Antibody Fv variants against a CYTH domain-containing protein

The target was a CYTH domain-containing protein from Hyphomicrobiales.

Target sequence: MVRSLTGRHGPVLTGGSQRRERSAQVKEIERKFLVISGDWRAEATAGTLILQAYLAASDGNSARVRILGDGTATLAIKTGIGMVRDEFEYPVPVADARRMMDARIGHVIDKTRHLVAHAGFVWEVDVYHDGLEGLVVAEVEMASESDCPDLPEWVGREVTGEARYSNTQLALTGKPAA

Starting Fv, numbered sequentially along each chain: VH: QVQLQESGPGLVKPSETLSLTCTVSGFSLSDYYLHWVRQAPGKGLEWLGVILVKGKTHYNTPFTSRLTISVDTSKNQFSLKLSSVTAADTAVYYCARESSNALSHWGQGTLVTVSS VL: EIVLTQSPDFQSVTPKEKVTITCRASQSVHDALHWYQQKPDQSPKLLIKHAFLRASGIPSRFSGSGSGTDFTLTINSLEAEDAATYYCQQSHSLPLTFGQGTKLEIK

Structure prediction before any mutation:
Amino acid sequence: MVRSLTGRHGPVLTGGSQRRERSAQVKEIERKFLVISGDWRAEATAGTLILQAYLAASDGNSARVRILGDGTATLAIKTGIGMVRDEFEYPVPVADARRMMDARIGHVIDKTRHLVAHAGFVWEVDVYHDGLEGLVVAEVEMASESDCPDLPEWVGREVTGEARYSNTQLALTGKPAA
Amino acid sequence: QVQLQESGPGLVKPSETLSLTCTVSGFSLSDYYLHWVRQAPGKGLEWLGVILVKGKTHYNTPFTSRLTISVDTSKNQFSLKLSSVTAADTAVYYCARESSNALSHWGQGTLVTVSS
Amino acid sequence: EIVLTQSPDFQSVTPKEKVTITCRASQSVHDALHWYQQKPDQSPKLLIKHAFLRASGIPSRFSGSGSGTDFTLTINSLEAEDAATYYCQQSHSLPLTFGQGTKLEIK
Repeated sequence: MVRSLTGRHGPVLTGGSQRRERSAQVKEIERKFLVISGDWRAEATAGTLILQAYLAASDGNSARVRILGDGTATLAIKTGIGMVRDEFEYPVPVADARRMMDARIGHVIDKTRHLVAHAGFVWEVDVYHDGLEGLVVAEVEMASESDCPDLPEWVGREVTGEARYSNTQLALTGKPAA
Repeated sequence: QVQLQESGPGLVKPSETLSLTCTVSGFSLSDYYLHWVRQAPGKGLEWLGVILVKGKTHYNTPFTSRLTISVDTSKNQFSLKLSSVTAADTAVYYCARESSNALSHWGQGTLVTVSS
Repeated sequence: EIVLTQSPDFQSVTPKEKVTITCRASQSVHDALHWYQQKPDQSPKLLIKHAFLRASGIPSRFSGSGSGTDFTLTINSLEAEDAATYYCQQSHSLPLTFGQGTKLEIK
């Protein structure tokens, strides 16, 4: 049980407070794959532009700012490595996100995200641009560690937990050697 | 290496159809939005239209009745047809590939002169 | 249709100087504003995307700033090879539109 006095005010707090929990947090359980063909496009949604950069990254933890093509922005803290991770994500004003990006480590990641429904799961297919062009990565989010999604024919090698394919390392060191 | 190259006749008679082809290499046509842009001599850039990955097109308003953009993935080509041309359609025509909402790669351009 | 107005239309500049070109949109385009360089007899080349992000391979002397309606391209230490016409372009709304261009010449 997490005590509500963390917030600050959370809800609760402050001074009562308010709250629903003040922060948004979600356990992420996901697998990541390289994409080896474009066949996914037949079933994909229109893409969403994502610009993202990191303010800090160490040992599986990261602080990320993200601006979407629809003019919204978020700040996220992720912890953990591998299939199961914690994520705390907060909407922020876009003007603030732009200023946060000035303090980034590494490069801004410029990618387009598509959603693909396959065999009862939703896949996020990220097409990277600019210095990361040629990289296409698919992620599937699962309700539990025991879920076993049928893999589409357009995915290739699983890279779940490989640091060089994390967005933090892509931002810091660029496209991995093949 | 991403490459785009325009080809087609350099001279077209008034009232006829201007037809250009853009041949691409280094990427799959089905993965990117593909644009045509033109530039009249001594003038600025004018966007003509785009074909999206699923084949839908959008054309600039003045061209909606005269312009057709199409793709032939088996030949790594996409094309432009502009009907009923006049001298005002004399321009350098560029094909371009969009990445991340910007026109990241351009062909060399081809001059088309409309003259009797 | 979103109209983009650049300023100045023309500027004669000395190498090593700082050059600033502006682009004003008739309505907000958020960050969907891009800059291109076109040298004589060449096709346009993408310099800056999303108002601030340099395209791959673009020298660090080029930078972009602004959001909404007012945008700036800056060349911090001009080199002779930067003589060109510069265009802004918005991708916020169809039809895509370009500014009228800014021609830079070396003195």

Binding was never measured; all structures and outcomes here were computed predictions.

Mutant 1. Heavy Lys54 to Leu, in CDR-H2, sharply decreased predicted affinity relative to the starting design. The lysine had donated a hydrogen bond to the backbone of target Ala44, which a leucine side chain cannot do. The mutant could not be placed reliably on the target, possibly for lack of that bond, and the start remained the working design.

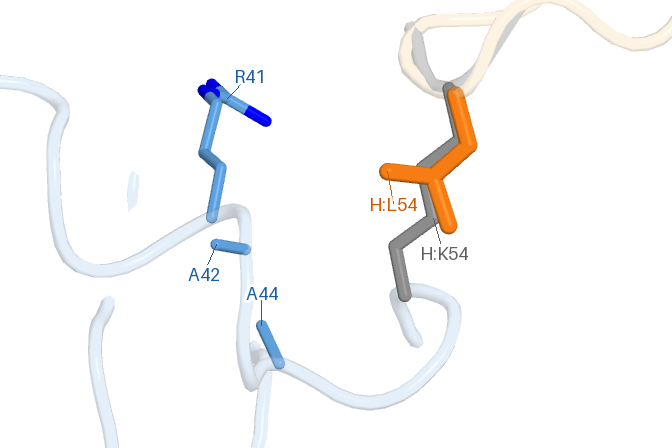
Heavy Lys54 to Leu overlaid on the earlier pose, with the old side chain gray, the new one orange, and target Arg41, Ala42 and Ala44 blue. In every panel, a dashed line is a polar contact in that particular model; the text counts only contacts that most of the models share.

Mutant 2. Light Phe52 to Tyr, in CDR-L2, was predicted to be highly damaging and was dropped. The phenyl ring had rested against Arg98 and Met101 on a target helix. With tyrosine the binding mode became uncertain, perhaps because this patch could not accommodate an added polar hydroxyl.

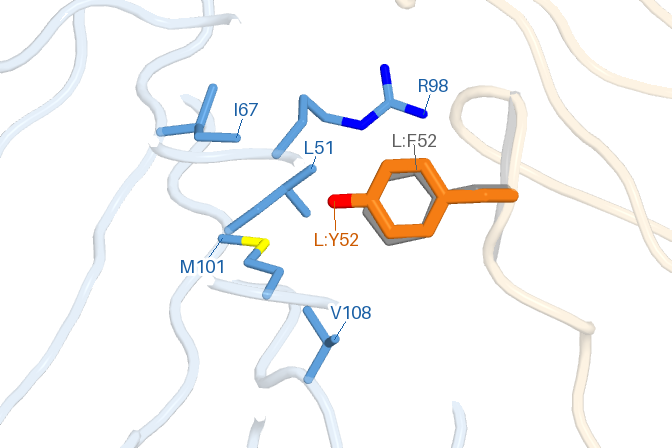
Light Phe52 to Tyr overlaid on the earlier pose, with target Leu51, Ile67, Arg98, Met101 and Val108.

Mutant 3. With heavy Ser99 to Tyr, in CDR-H3, computed binding went down steeply. The serine had hydrogen-bonded to target His129, whereas the mutant gave no dependable complex. Tyrosine also carries a hydroxyl, but on a ring that was probably too bulky beside this target loop. Serine stayed.

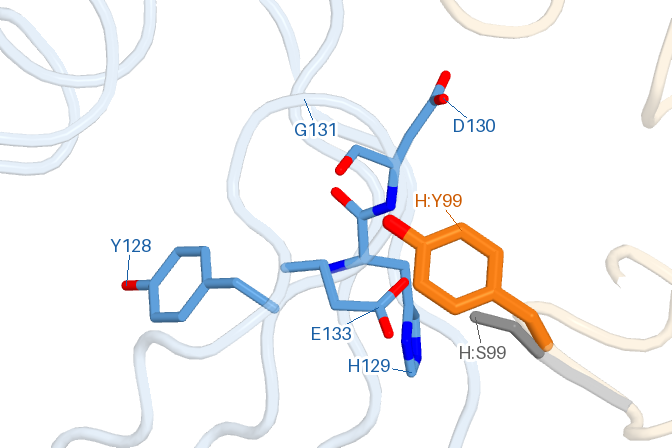
Heavy Ser99 to Tyr overlaid on the earlier pose, near target His129, Asp130 and Glu133.

Mutant 4. Light Leu53 to Lys, in CDR-L2, was expected to give a much weaker binder and was discarded. Leucine had made a hydrophobic contact with target Val108. The lysine's contacts could not be assigned with confidence, but placing a charge against that nonpolar side chain was a plausible cost.

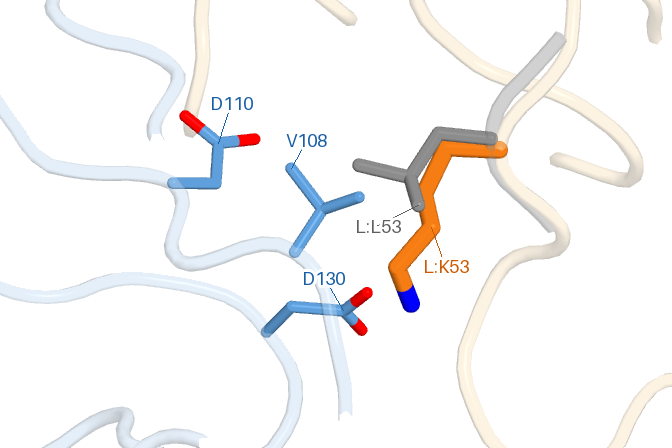
Light Leu53 to Lys overlaid on the earlier pose, with target Val108, Asp110 and Asp130.

Mutant 5. Light Phe52 to Leu greatly decreased predicted affinity. No trustworthy arrangement replaced the ring's packing against target Arg98 and Met101. Together with the tyrosine result, this suggested that the site preferred a flat, wholly nonpolar ring, and that hydrophobicity alone was insufficient. Phenylalanine was retained.

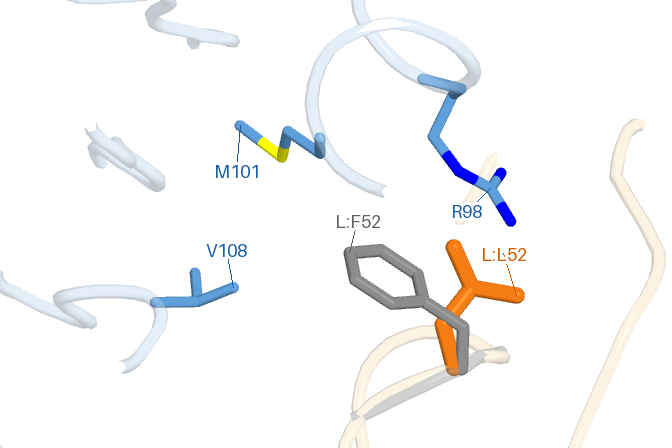
Light Phe52 to Leu overlaid on the earlier pose, with target Arg98, Met101 and Val108.

Mutant 6. Heavy Asn101 to Tyr, in CDR-H3, was predicted to be severely damaging and was not kept. Asparagine had only grazed target Leu49, and the mutant's position on the target was uncertain. So faint a contact did not explain the loss, although the larger ring may have lacked room.

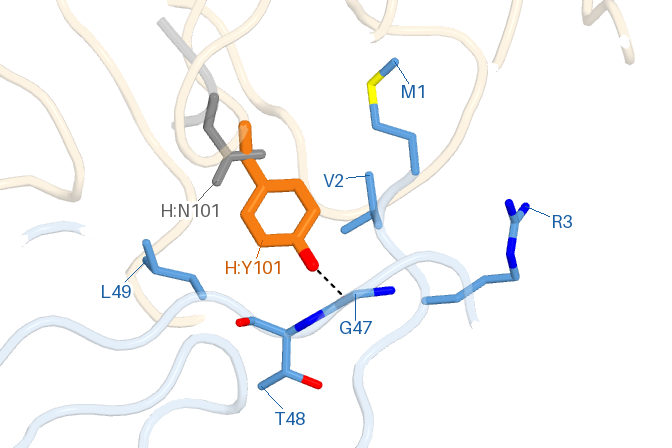
Heavy Asn101 to Tyr, with target Met1, Val2, Arg3, Gly47, Thr48 and Leu49.

Mutant 7. Light His30 to Ile, in CDR-L1, greatly increased predicted affinity, and this mutant became the working design. Histidine had brushed target Gly71, and isoleucine made similarly light contact with target Asp70 and Gly71. A branched nonpolar side chain may have fitted this loop better, but the contacts alone did not account for so large a gain.

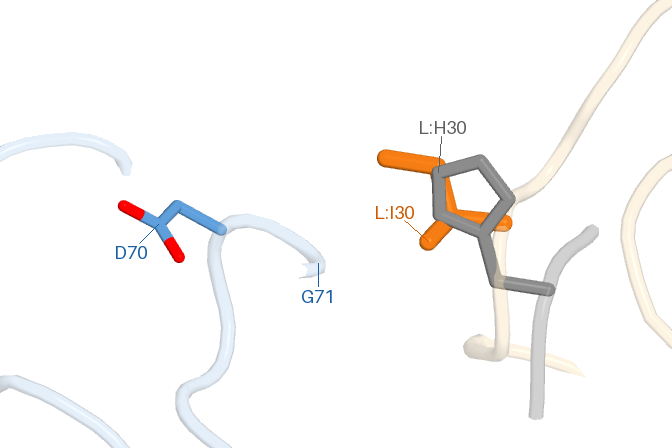
Light His30 to Ile, with target Asp70 and Gly71.

Mutant 8. After heavy Tyr33 to Phe, in CDR-H1, computed binding went far down from that of the new working design. Tyrosine had just reached target Leu5, while phenylalanine lay against target Met1. That packing apparently did not make up for removing the hydroxyl, which hinted that a polar group was useful here. The mutation was dropped.

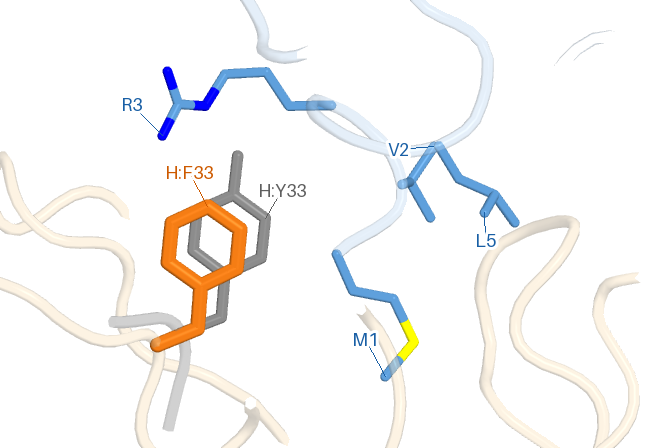
Heavy Tyr33 to Phe, with target Met1, Val2, Arg3 and Leu5.

Mutant 9. Heavy Lys54 to Leu, now alongside light Ile30, was again expected to give a much weaker binder. In the working design the lysine had leaned on target Ala42, and leucine covered both Arg41 and Ala42 of that helix. Since packing survived, the two leucine results pointed to a role for lysine's charge or hydrogen-bonding tip. Lysine stayed.

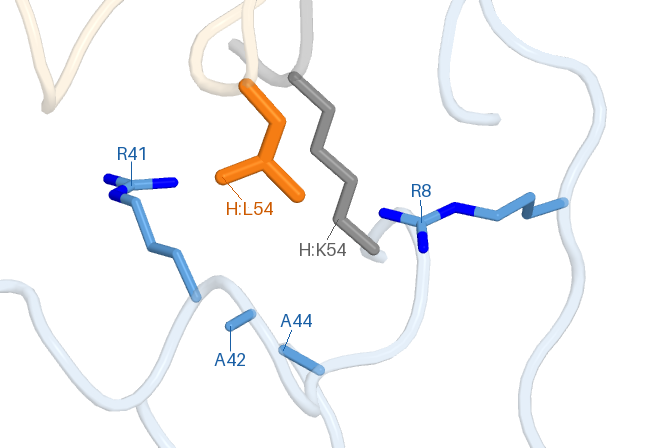
Heavy Lys54 to Leu, with target Arg8, Arg41, Ala42 and Ala44.

Mutant 10. With heavy Tyr33 to Asp, computed binding went up substantially, and the mutation joined the working design. A marginal contact with target Leu5 gave way to an equally marginal one with target Arg8. Elsewhere, heavy Tyr32 gained a hydrogen bond to target Glu133 and light Ile30 settled against target Asp70, while heavy Lys54 lost its packing with target Ala42. The carboxylate probably suited the target's arginine-rich N-terminal stretch, consistent with the poor result for nonpolar phenylalanine.

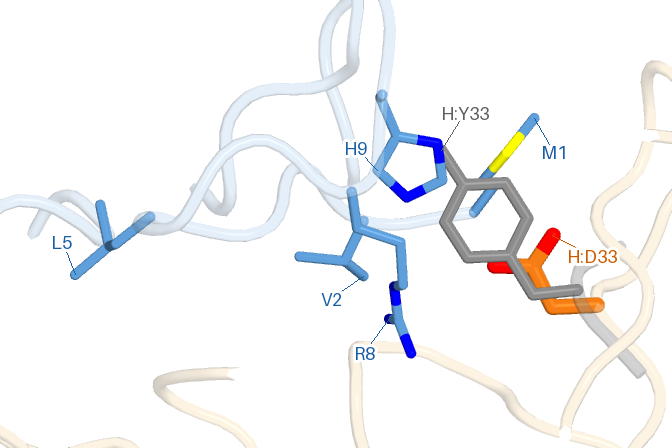
Heavy Tyr33 to Asp, with target Met1, Val2, Leu5, Arg8 and His9.

Mutant 11. Light His50 to Val, in CDR-L2, was predicted to be very damaging and was discarded. Histidine had lain across Leu49 and Leu51 on a target strand, but the shorter valine scarcely reached Leu51. Packing was also lost between heavy Ser100 and target His129, and between light Ile30 and target Asp70. New contacts elsewhere, including a backbone hydrogen bond from light Ser56 to target Asp130, evidently did not compensate.

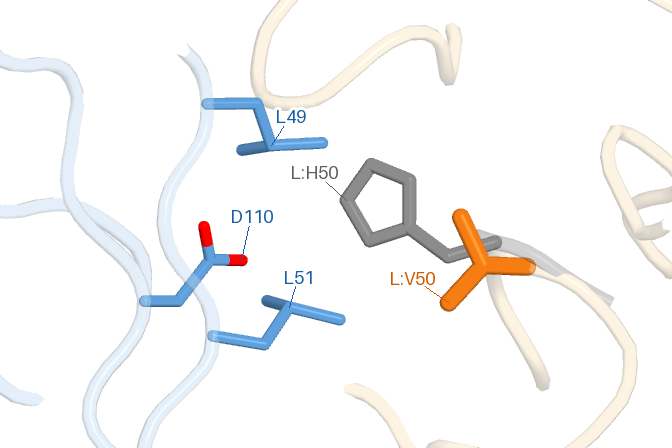
Light His50 to Val, with target Leu49, Leu51 and Asp110.

Mutant 12. Light Asp31 to Met, in CDR-L1, increased predicted affinity and was carried forward. Aspartate had formed a salt bridge with target Arg98. Methionine instead packed against Ile67 on a target strand, and light Leu53 gained contact with target Asp110. Covering a hydrophobic residue seemed to be worth more here than the ion pair, whose benefit can be offset by the cost of shedding water.

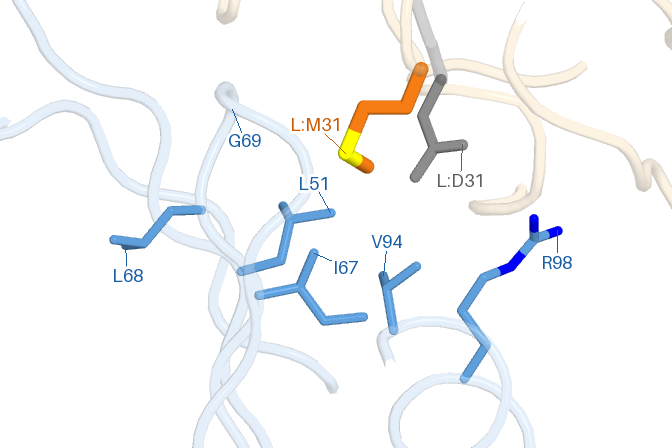
Light Asp31 to Met, with target Leu51, Ile67, Leu68, Gly69, Val94 and Arg98.

Mutant 13. Light His50 to Asp sent computed binding sharply down, so histidine was kept. Its ring had covered target Leu49 and Leu51, and no reliable complex emerged with aspartate. As with valine, the side chain was probably too short to span both leucines, and it also brought a charge to a nonpolar surface.

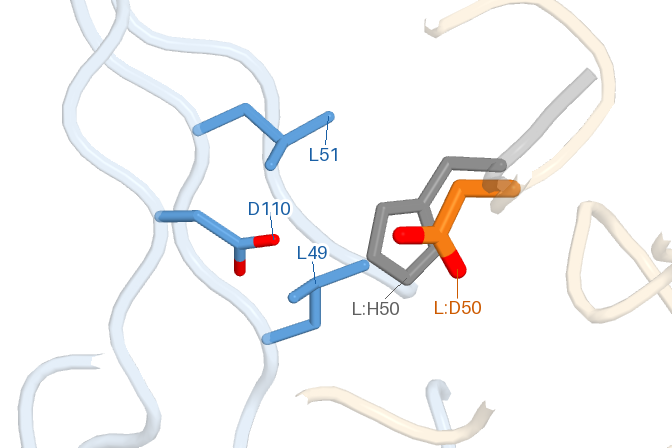
Light His50 to Asp, with target Leu49, Leu51 and Asp110.

Mutant 14. Heavy Ser99 to Asp was predicted to be tolerated, with little change either way. Aspartate preserved the hydrogen bond to target His129 and added packing against it, but sat near the like charge of target Glu133. These effects may have cancelled. Unlike tyrosine, a small polar replacement appeared to fit, though the working design kept serine.

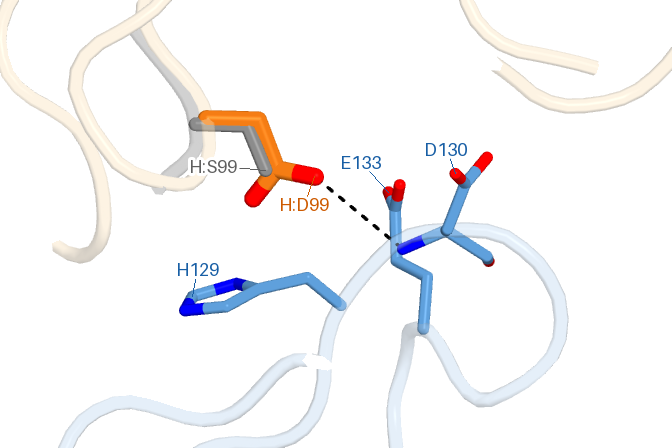
Heavy Ser99 to Asp, with target His129, Asp130 and Glu133.

Mutant 15. Heavy Val53 to Thr, in CDR-H2, left predicted affinity essentially unchanged and was not adopted. Valine had skimmed target Arg41, and threonine made fuller contact with it. The two side chains have nearly the same shape, which may explain why the exchange mattered so little.

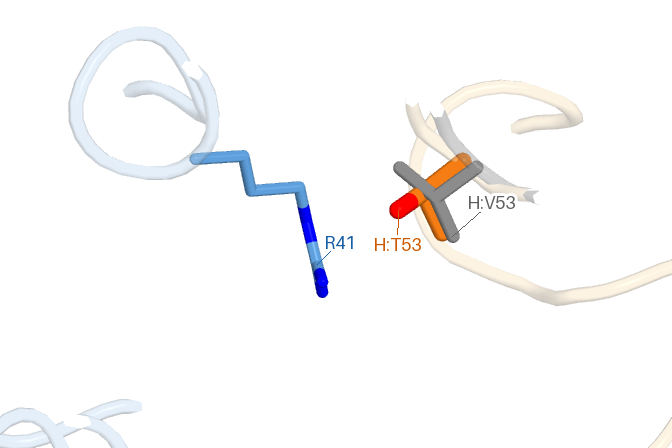
Heavy Val53 to Thr, with target Arg41.

The best design overall was mutant 12, which combined light His30 to Ile, heavy Tyr33 to Asp and light Asp31 to Met. It was expected to be a much stronger binder than the start, and its interface was modelled with confidence.

Final sequence: VH: QVQLQESGPGLVKPSETLSLTCTVSGFSLSDYDLHWVRQAPGKGLEWLGVILVKGKTHYNTPFTSRLTISVDTSKNQFSLKLSSVTAADTAVYYCARESSNALSHWGQGTLVTVSS VL: EIVLTQSPDFQSVTPKEKVTITCRASQSVIMALHWYQQKPDQSPKLLIKHAFLRASGIPSRFSGSGSGTDFTLTINSLEAEDAATYYCQQSHSLPLTFGQGTKLEIK

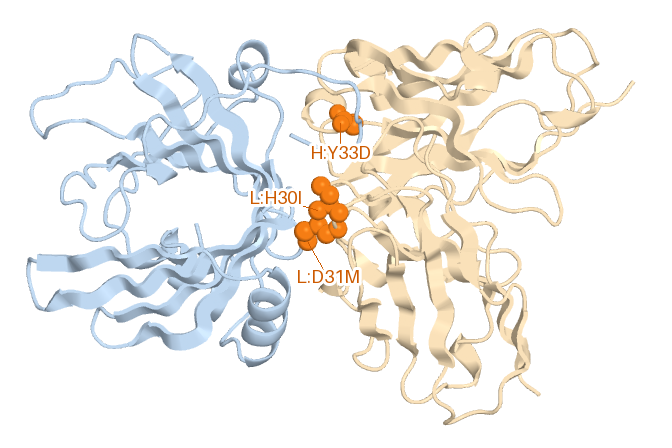
The whole final complex, with the target pale blue, the binder pale orange and the side chains that differ from the start as orange spheres.

On the light chain, the predictions favored close coverage of the target's hydrophobic residues. In the final model, light His50 spanned target Leu49 and Leu51, light Phe52 sat among target Leu51, Ile67, Arg98 and Met101, and light Leu53 met target Val108 and Asp110. Nonpolar side chains were also preferred in CDR-L1, with light Ile30 against target Asp70 and light Met31 against target Ile67. Beside this patch, light Lys49, which was never varied, formed salt bridges with target Asp110 and Asp130.

On the heavy chain, the predictions favored polar groups and complementary charges. Heavy Asp33 paired with target Arg3 in the final model, heavy Lys54 hydrogen-bonded to the backbone of target Arg41, and a small polar residue at heavy position 99 bonded to target His129. Heavy Asp31, Arg97 and Ser100 engaged target Arg41, Glu133 and Asp110, respectively, although their importance was not tested.

The predictions disfavored bulky tyrosine at heavy positions 99 and 101, and purely nonpolar replacements at heavy positions 33 and 54. They likewise argued against shortening light His50, trading the plain ring of light Phe52 for a hydroxylated or aliphatic side chain, or putting a positive charge in place of light Leu53.